# Side-chain changes in a minibinder for DNA polymerase III subunit chi

The target is DNA polymerase III subunit chi from Parachlamydiaceae.

Target sequence: MILNFSTQINAMKSKVYFFNVKDNQAKIHLICSKAKESFEQEKRLQILVPTIEAGQYIDSLLWRYPEDSFLTHTLTTNLSPEWIVITTEETVNLNLAARLLNLCPHPIKYFSLFAEIYELYDESHPQKLENSKLRFKNYQDWGLALSLLK

Starting binder, a 94-residue minibinder: MSLYEEFFEEMRERGESKEDRDERRLREYAKKLLEKLKDEPEARAAILAIMDSDLPIYDKAKALKRVFIKYGEEEFKKLQSSEARSIIFSDEDD

Structure prediction before any mutation:
């Protein structure tokens, strides 16, 4: 029954969670663990990527990892019944996802489409850290509830 | 009910045990791998043999991933060298 969410309800309750990642391995682990959690907690996930090529890389990672899983997913910009969608589309919730994982350097303008937004506080490179600080500040300026998690 | 919601309502699973759902999802995973590896007859034969085996679901999943890693290695290496990868990942080697 949860699939009848309205966009207005999501806007009133969107929360942003930043996860500190210090290197590429921690980043890969986070991406794969959030995908696995979506199946375990029965919450659909959309993964936003900045380019099709980046999406192809994430798609290939999820075919390989987590090793103890069989997480079906698809890279698309169309509506999809898949539990996990990887996309460059920022303006539509393609699979009724409760959760968005943002892998873009910019913040999520259409945050109201999702109940939870997962962000990387990315310390793996100085530029990625600066982009993370800017995303964090933008969400603060927009008045969103923020958490910084391990 | 919107057409958007109707689309997803028709796809929802009902009445399945968790074990039956996992089996169905494993079959869908294997089907997608067969499509991705359609030009690799050895990989396709291995996938079908894995799915026909008596292995537990978890062990079938691991075996399927090893087939994909073996036959998809060159594509993955190409993706790893992609400039677009660096937007998400650091240029430092893992």
């Amino acid at each position: 029954m949860i699939l009848n969410f309205s966009t207005q309800i999501n806007a009133m309750k969107s929360k942003v969670y930043f996860f500190n990642v210090k290197d590429n391995q921690a980043k890969i682990h986070l991406i794969c663990s959030k995908a696995k959690e979506s199946f375990e907690q029965e919450k659909r996930l959309q993964i936003l990527v900045p380019t099709i090529e980046a999406g192809q890389y994430i798609d290939s990672l999820l075919w390989r990892y987590p090793e103890d899983s069989f997480l079906t997913h698809t890279l698309t910009t169309n509506l999809s019944p898949e539990w996990i969608v990887i996309t460059t589309e920022e303006t539509v919730n393609l699979n009724l996802a409760a959760r968005l994982l943002n892998l873009c350097p910019h913040p999520i303008k259409y945050f109201s489409l999702f109940a939870e937004i997962y962000e990387l506080y990315d310390e793996s490179h100085p530029q990625k850290l600066e982009n993370s600080k800017l995303r964090f500040k933008n969400y603060q300026d927009w008045g969103l509830a923020l958490s910084l998690l391990k | 009910m919107s057409l958007y919601e109707e689309f997803f309502e028709e796809m929802r699973e009902r009445g399945e045990s968790k074990e039956d759902r996992d089996e169905r999802r494993l079959r869908e995973y294997a089907k997608k791998l067969l499509e991705k590896l359609k030009d690799e007859p050895e990989a396709r034969a291995a996938i079908l043999a894995i799915m026909d085996s008596d292995l537990p679901i978890y062990d079938k999943a691991k075996a399927l991933k090893r087939v994909f890693i073996k036959y998809g290695e060159e594509e993955f290496k190409k993706l790893q060298s992609s400039e677009a990868r660096s937007i998400i990942f650091s240029d430092e080697d893992d």

All structures and outcomes below are computed predictions, plausible but never checked by measurement.

## 1. L26N + K36E

In the starting design, our first incumbent, binder L26 rests against target F70, while binder K36 forms a salt bridge with target D59 and leans on W63. Once L26N + K36E is introduced, the predicted binding becomes weaker. N26 only grazes F70, and E36 holds no lasting contact. Lost hydrophobic packing and an acid placed near D59 could both contribute.

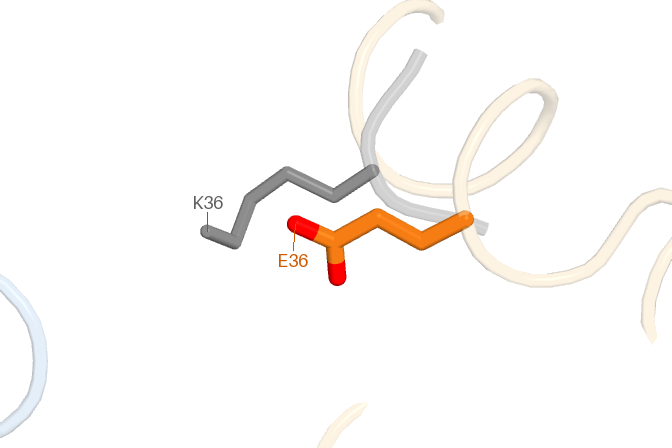
K36E, with no target residue near enough to draw; close-ups show the old side chain in gray, the new in orange and target residues in blue. In every panel, a dashed line is a polar contact in that particular model; the description keeps to bonds found in a majority of the models.

## 2. S86G

Binder S86, in helix 5, only brushes target K128. In the presence of S86G, predicted binding appears greatly enhanced, and this variant becomes the incumbent. The glycine backbone hydrogen-bonds to K128, while binder A84 reaches target A54 and binder S90 bonds to target S124. Removing the side chain probably lets this segment settle closer.

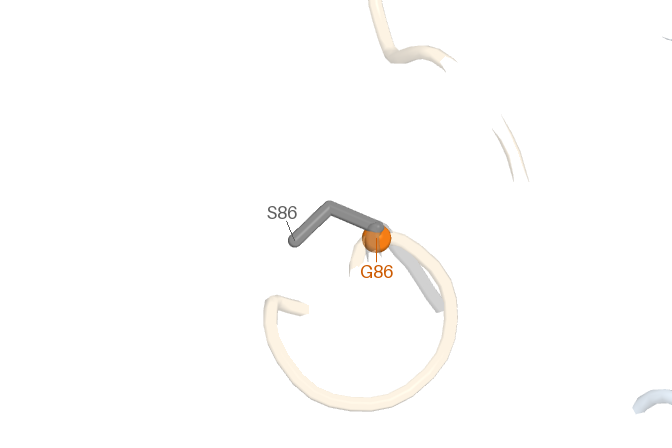
S86G, with no target residue within drawing distance.

## 3. K32M

Binder K32, in helix 2, lies against target W63 and T72 and forms a salt bridge with E82. Applied to the incumbent, K32M is predicted to strongly disfavor binding. Methionine retains only the W63 contact, and the bridge between binder R21 and target E42 also disappears. Lysine's charge likely helps position the helix.

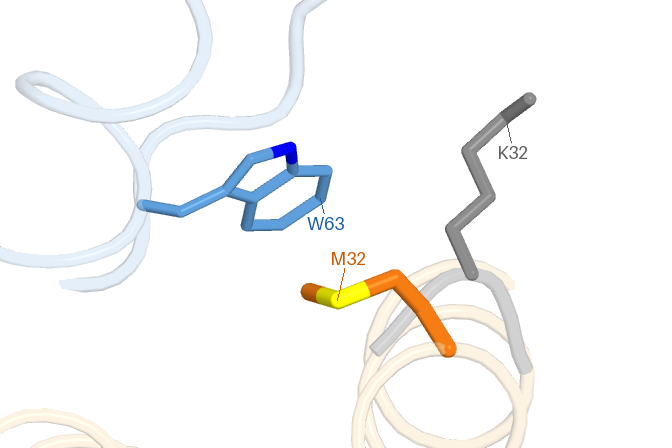
K32M beside target W63, with the old binder overlaid on the new pose.

## 4. I87V

Binder I87 touches target P50 and P105, and its backbone hydrogen-bonds to K128. Per the model, I87V probably leaves affinity about the same, so the incumbent stays. Valine keeps only the P50 contact, suggesting that the other interactions matter less here.

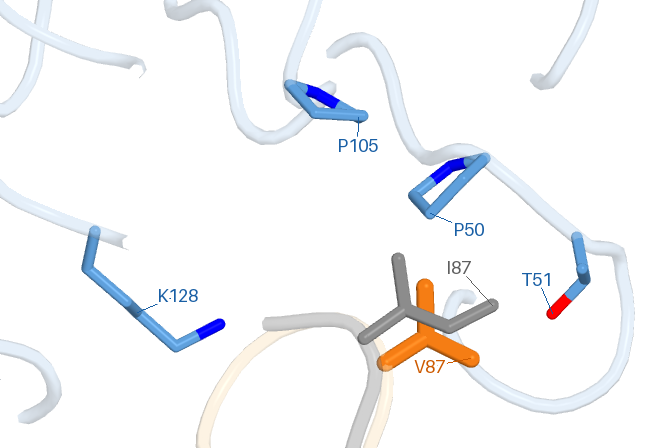
I87V with target P50, T51, P105 and K128.

## 5. K65W

Binder K65, in helix 4, runs along target R64, P66, E67 and S69, hydrogen-bonding to the backbone of W63, P66 and S69. Once K65W is introduced, the modelled binding becomes much weaker. Tryptophan bonds to the R64 backbone and touches E67, but the original bonds are gone. A rigid ring seems a poor substitute for a flexible amine among backbone carbonyls.

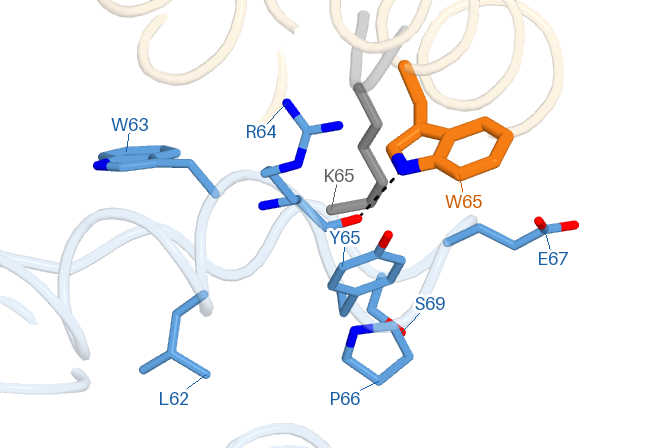
K65W beside the target stretch from L62 to E67, plus S69.

## 6. R85Y + S90R

Binder R85 lies against target Y57 and hydrogen-bonds to it; binder S90 bonds to target N24 and S124. In the presence of R85Y + S90R, computed binding appears diminished. Y85 still touches Y57 but makes no hydrogen bond, and R90 keeps only its backbone link to N24. Either polar loss could be responsible.

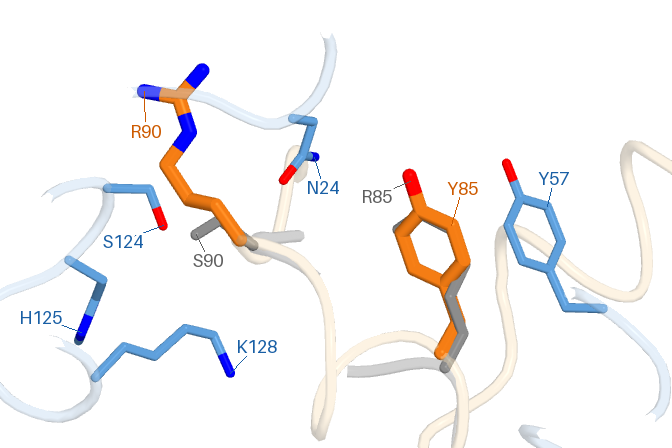
R85Y + S90R with target N24, Y57, S124, H125 and K128.

## 7. L79M

Binder L79 sits against target Q56 and Y57. Applied to the incumbent, L79M heavily disfavors binding in the model. Methionine touches the same residues, so local contacts do not explain the drop. Further along, binder G86 loses its bond to target K128 and binder A84 leaves target A54, perhaps reflecting a disturbed helix 5.

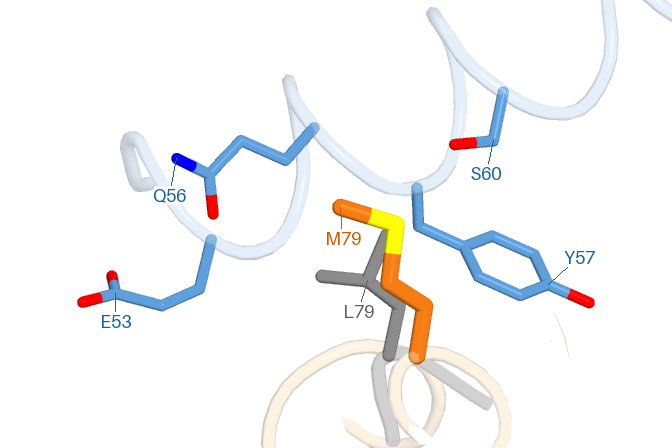
L79M with target E53, Q56, Y57 and S60.

## 8. K32F + F76H

Binder K32 contacts target W63, T72 and E82, while binder F76 covers target Y57, S60, L61 and R64. Per the model, K32F + F76H probably lowers affinity sharply. F32 touches only W63, and H76 only R64, to which it hydrogen-bonds. Losing the E82 salt bridge, as in variant 3, may be enough; the histidine's share is unknown.

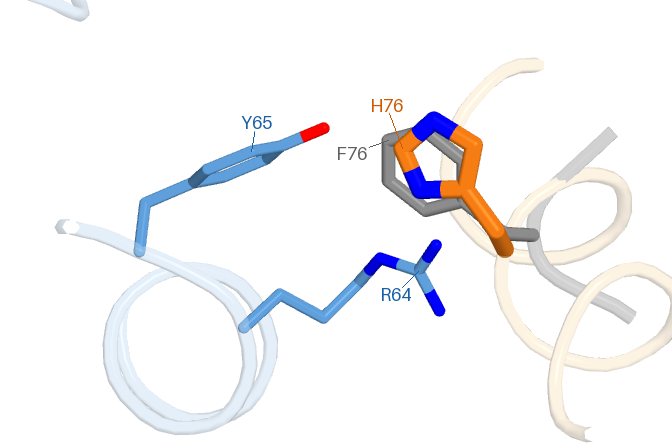
F76H with target R64 and Y65, the old binder superimposed on the new pose.

## 9. R21H + S90R

Binder R21 forms a salt bridge with target E42, and binder S90 bonds to target N24 and S124. Once R21H + S90R is introduced, the design is expected to bind more weakly. The shorter, mostly neutral histidine hardly reaches E42, and R90 again loses S124. Both variants carrying S90R fall behind, but neither tests it alone.

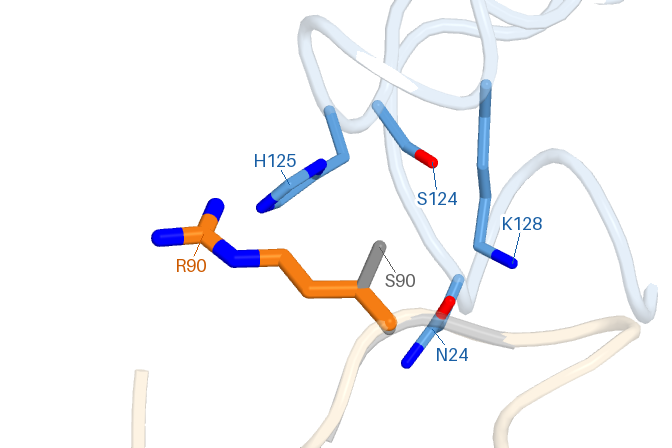
S90R with target N24, S124, H125 and K128.

## 10. L26I

Binder L26 is among the side chains surrounding target F70. In the presence of L26I, modelled binding appears reduced. Isoleucine still meets F70, but binder R25 loses that ring, and binder Y29 loses target L71 and its bond to the W63 backbone. Branching close to the backbone may unsettle these neighbors, so hydrophobicity alone seems insufficient.

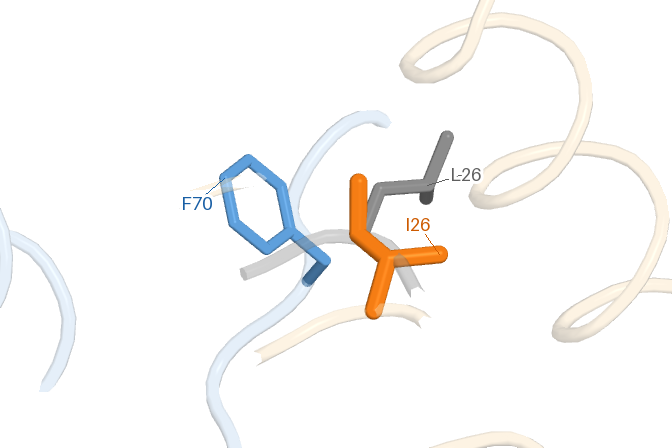
L26I against target F70.

## 11. R25P

Binder R25 touches target F39 and F70 and hydrogen-bonds to the F39 backbone. Applied to the incumbent, R25P is computed to disfavor binding markedly. Proline contacts F70 and T72 but not F39, and the salt bridges from binder K32 and K36 vanish. Lacking a backbone NH, proline probably distorts helix 2.

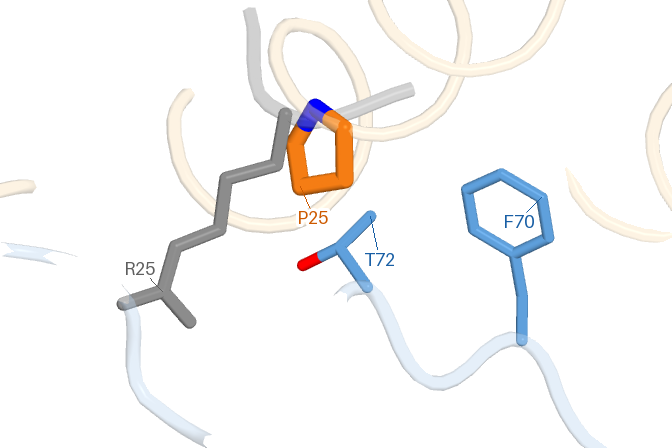
R25P with target F70 and T72, the old binder overlaid on the new pose.

## 12. A84G

Binder A84 rests on target E53 and A54. Per the model, A84G probably boosts affinity, and the variant becomes the incumbent, retaining S86G. The G84 backbone hydrogen-bonds to E53, which binder S82 now also touches. As at position 86, shedding a side chain seems to let the main chain approach the target.

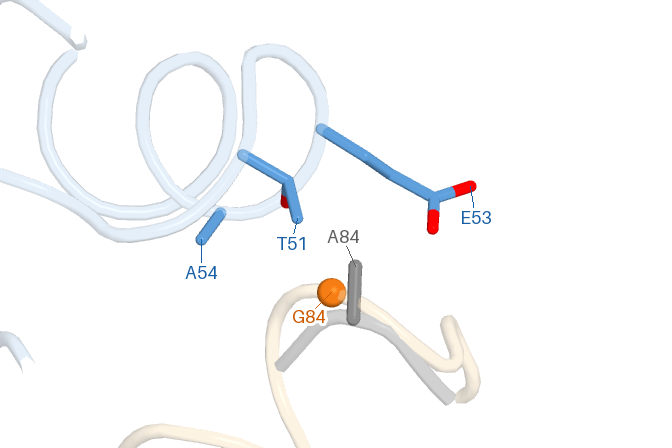
A84G with target T51, E53 and A54.

## 13. K32M

In this incumbent, binder K32 still touches target W63 and T72 and pairs with E82. Once K32M is introduced, the design is predicted to be a far weaker binder. Methionine scarcely meets even W63, and binder R21, D22 and R25 all lose interactions. The repeat supports the idea that lysine anchors helix 2.

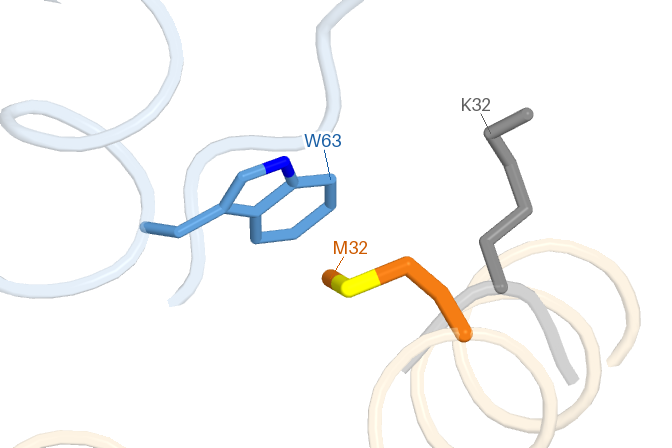
K32M near target W63, with the old binder superimposed on the new pose.

## 14. Y29M

Binder Y29 nestles among target W63, F70 and L71 and hydrogen-bonds to the W63 backbone. In the presence of Y29M, predicted binding appears diminished. Methionine keeps W63 and F70 but loses L71 and the hydrogen bond. The site likely rewards both tyrosine's broad ring and its hydroxyl.

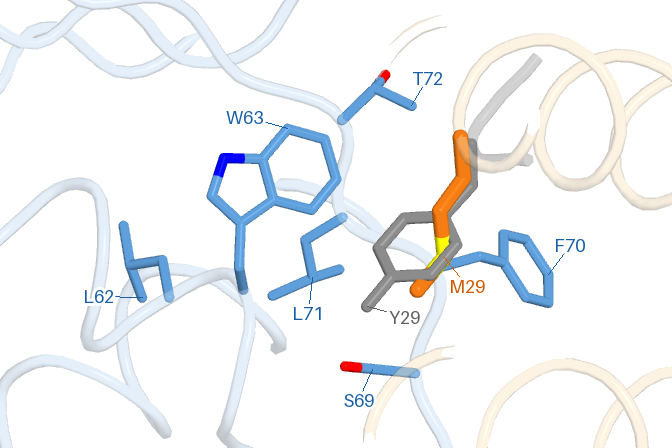
Y29M with target L62, W63, S69, F70, L71 and T72.

## 15. I88F

Binder I88 fits among target P50, A54, I58 and L103, with a backbone hydrogen bond to K27. Applied to the incumbent, I88F strongly disfavors predicted binding. The ring instead meets target N24, K27, I28 and Y57, and the binder changes position. The pocket is probably too tight for phenylalanine.

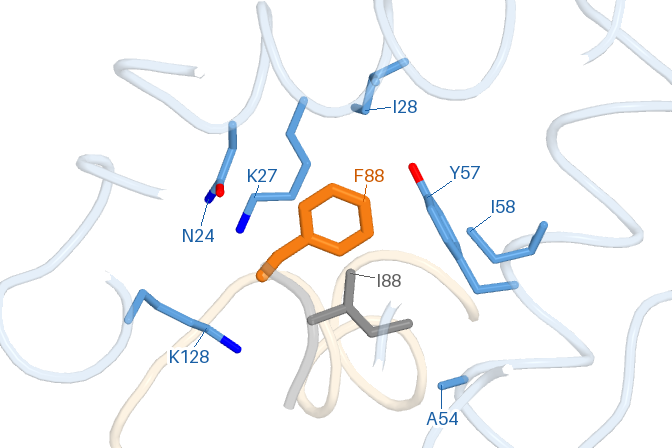
I88F with target N24, K27, I28, A54, Y57, I58 and K128.

## 16. F8K

Binder F8, in helix 1, lies against target R44. Per the model, F8K probably lowers affinity substantially. Lysine touches target L96 instead, the binder sits differently, and binder R21, D22 and R25 lose contacts. Repulsion from R44 or disrupted packing within the binder might be the cause, but the contacts do not settle it.

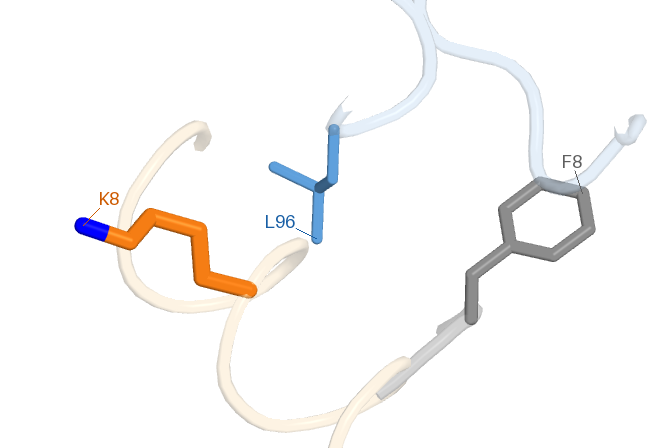
F8K with target L96, the old binder overlaid on the new pose.

## 17. D22S + K65E

Binder D22 touches target F70, while binder K65 lies along target R64, P66, E67 and S69 and bonds to the W63 and S69 backbone. Once D22S + K65E is introduced, expected binding becomes far weaker. The model cannot place this variant reliably, so its contacts are unknown. Glutamate would plausibly repel E67 and the nearby carbonyls, though D22S may contribute.

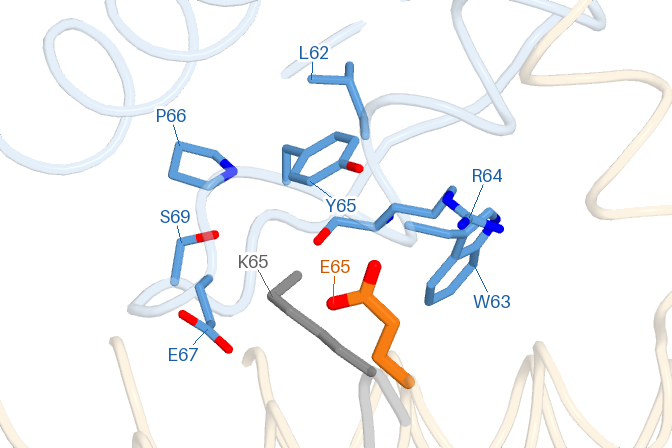
K65E beside target L62 to E67 and S69, with the variant laid onto the earlier design's pose.

## 18. F68Y + F76I

Binder F68 contacts target S60, W63 and R64, and binder F76 spans target Y57, S60, L61 and R64. In the presence of F68Y + F76I, computed binding appears enhanced, and both changes enter the incumbent. Y68 keeps the ring's contacts and adds a hydrogen bond to S60, while I76 touches only R64. The smaller residue may make room for the hydroxyl, but neither change is tested alone.

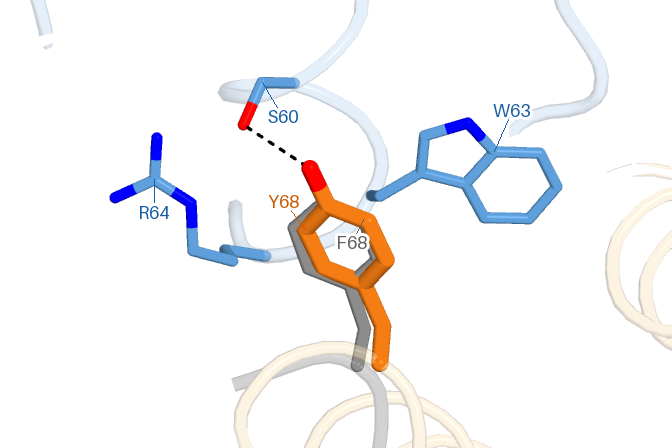
F68Y with target S60, W63 and R64.

## The resulting design

The best design overall is variant 18, carrying F68Y + F76I + A84G + S86G. It is predicted to bind far better than the starting design, with a confidently modelled interface.

Final sequence: MSLYEEFFEEMRERGESKEDRDERRLREYAKKLLEKLKDEPEARAAILAIMDSDLPIYDKAKALKRVYIKYGEEEIKKLQSSEGRGIIFSDEDD

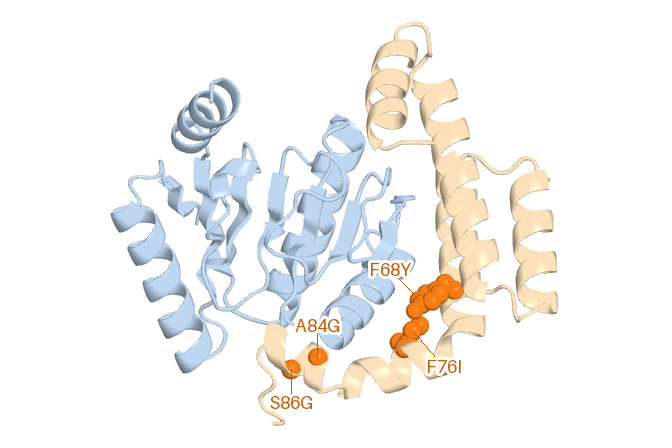
The final complex, with the target in pale blue, the binder in pale orange and side chains that differ from the start as orange spheres.

## What this target wants

Along helix 2, the predictions favor packing around target W63 and F70, flanked by positive charges. That means leucine at binder position 26, tyrosine at 29, arginine at 25, and R21, K32 and K36 facing target E42, E82 and D59 respectively. Among these salt bridges, the evidence is clearest for K32.

In helix 4, they favor lysine at 65 against the target backbone, leucine at 79, and tyrosine at 68, bonding to target S60, together with isoleucine at 76.

Around helix 5, they favor glycine at 84 and 86 and a compact aliphatic residue at 88, while 87 accepts isoleucine or valine. Binder F89, never varied, lies against target I28, I31, Y57 and I58. R85 and S90 seem worth keeping, though they are only changed in combinations.

The predictions argue against removing or reversing those positive charges, putting proline in helix 2, placing bulky rings at 65 or 88, and swapping F8 for lysine. Even conservative changes such as L26I and L79M can cost predicted affinity.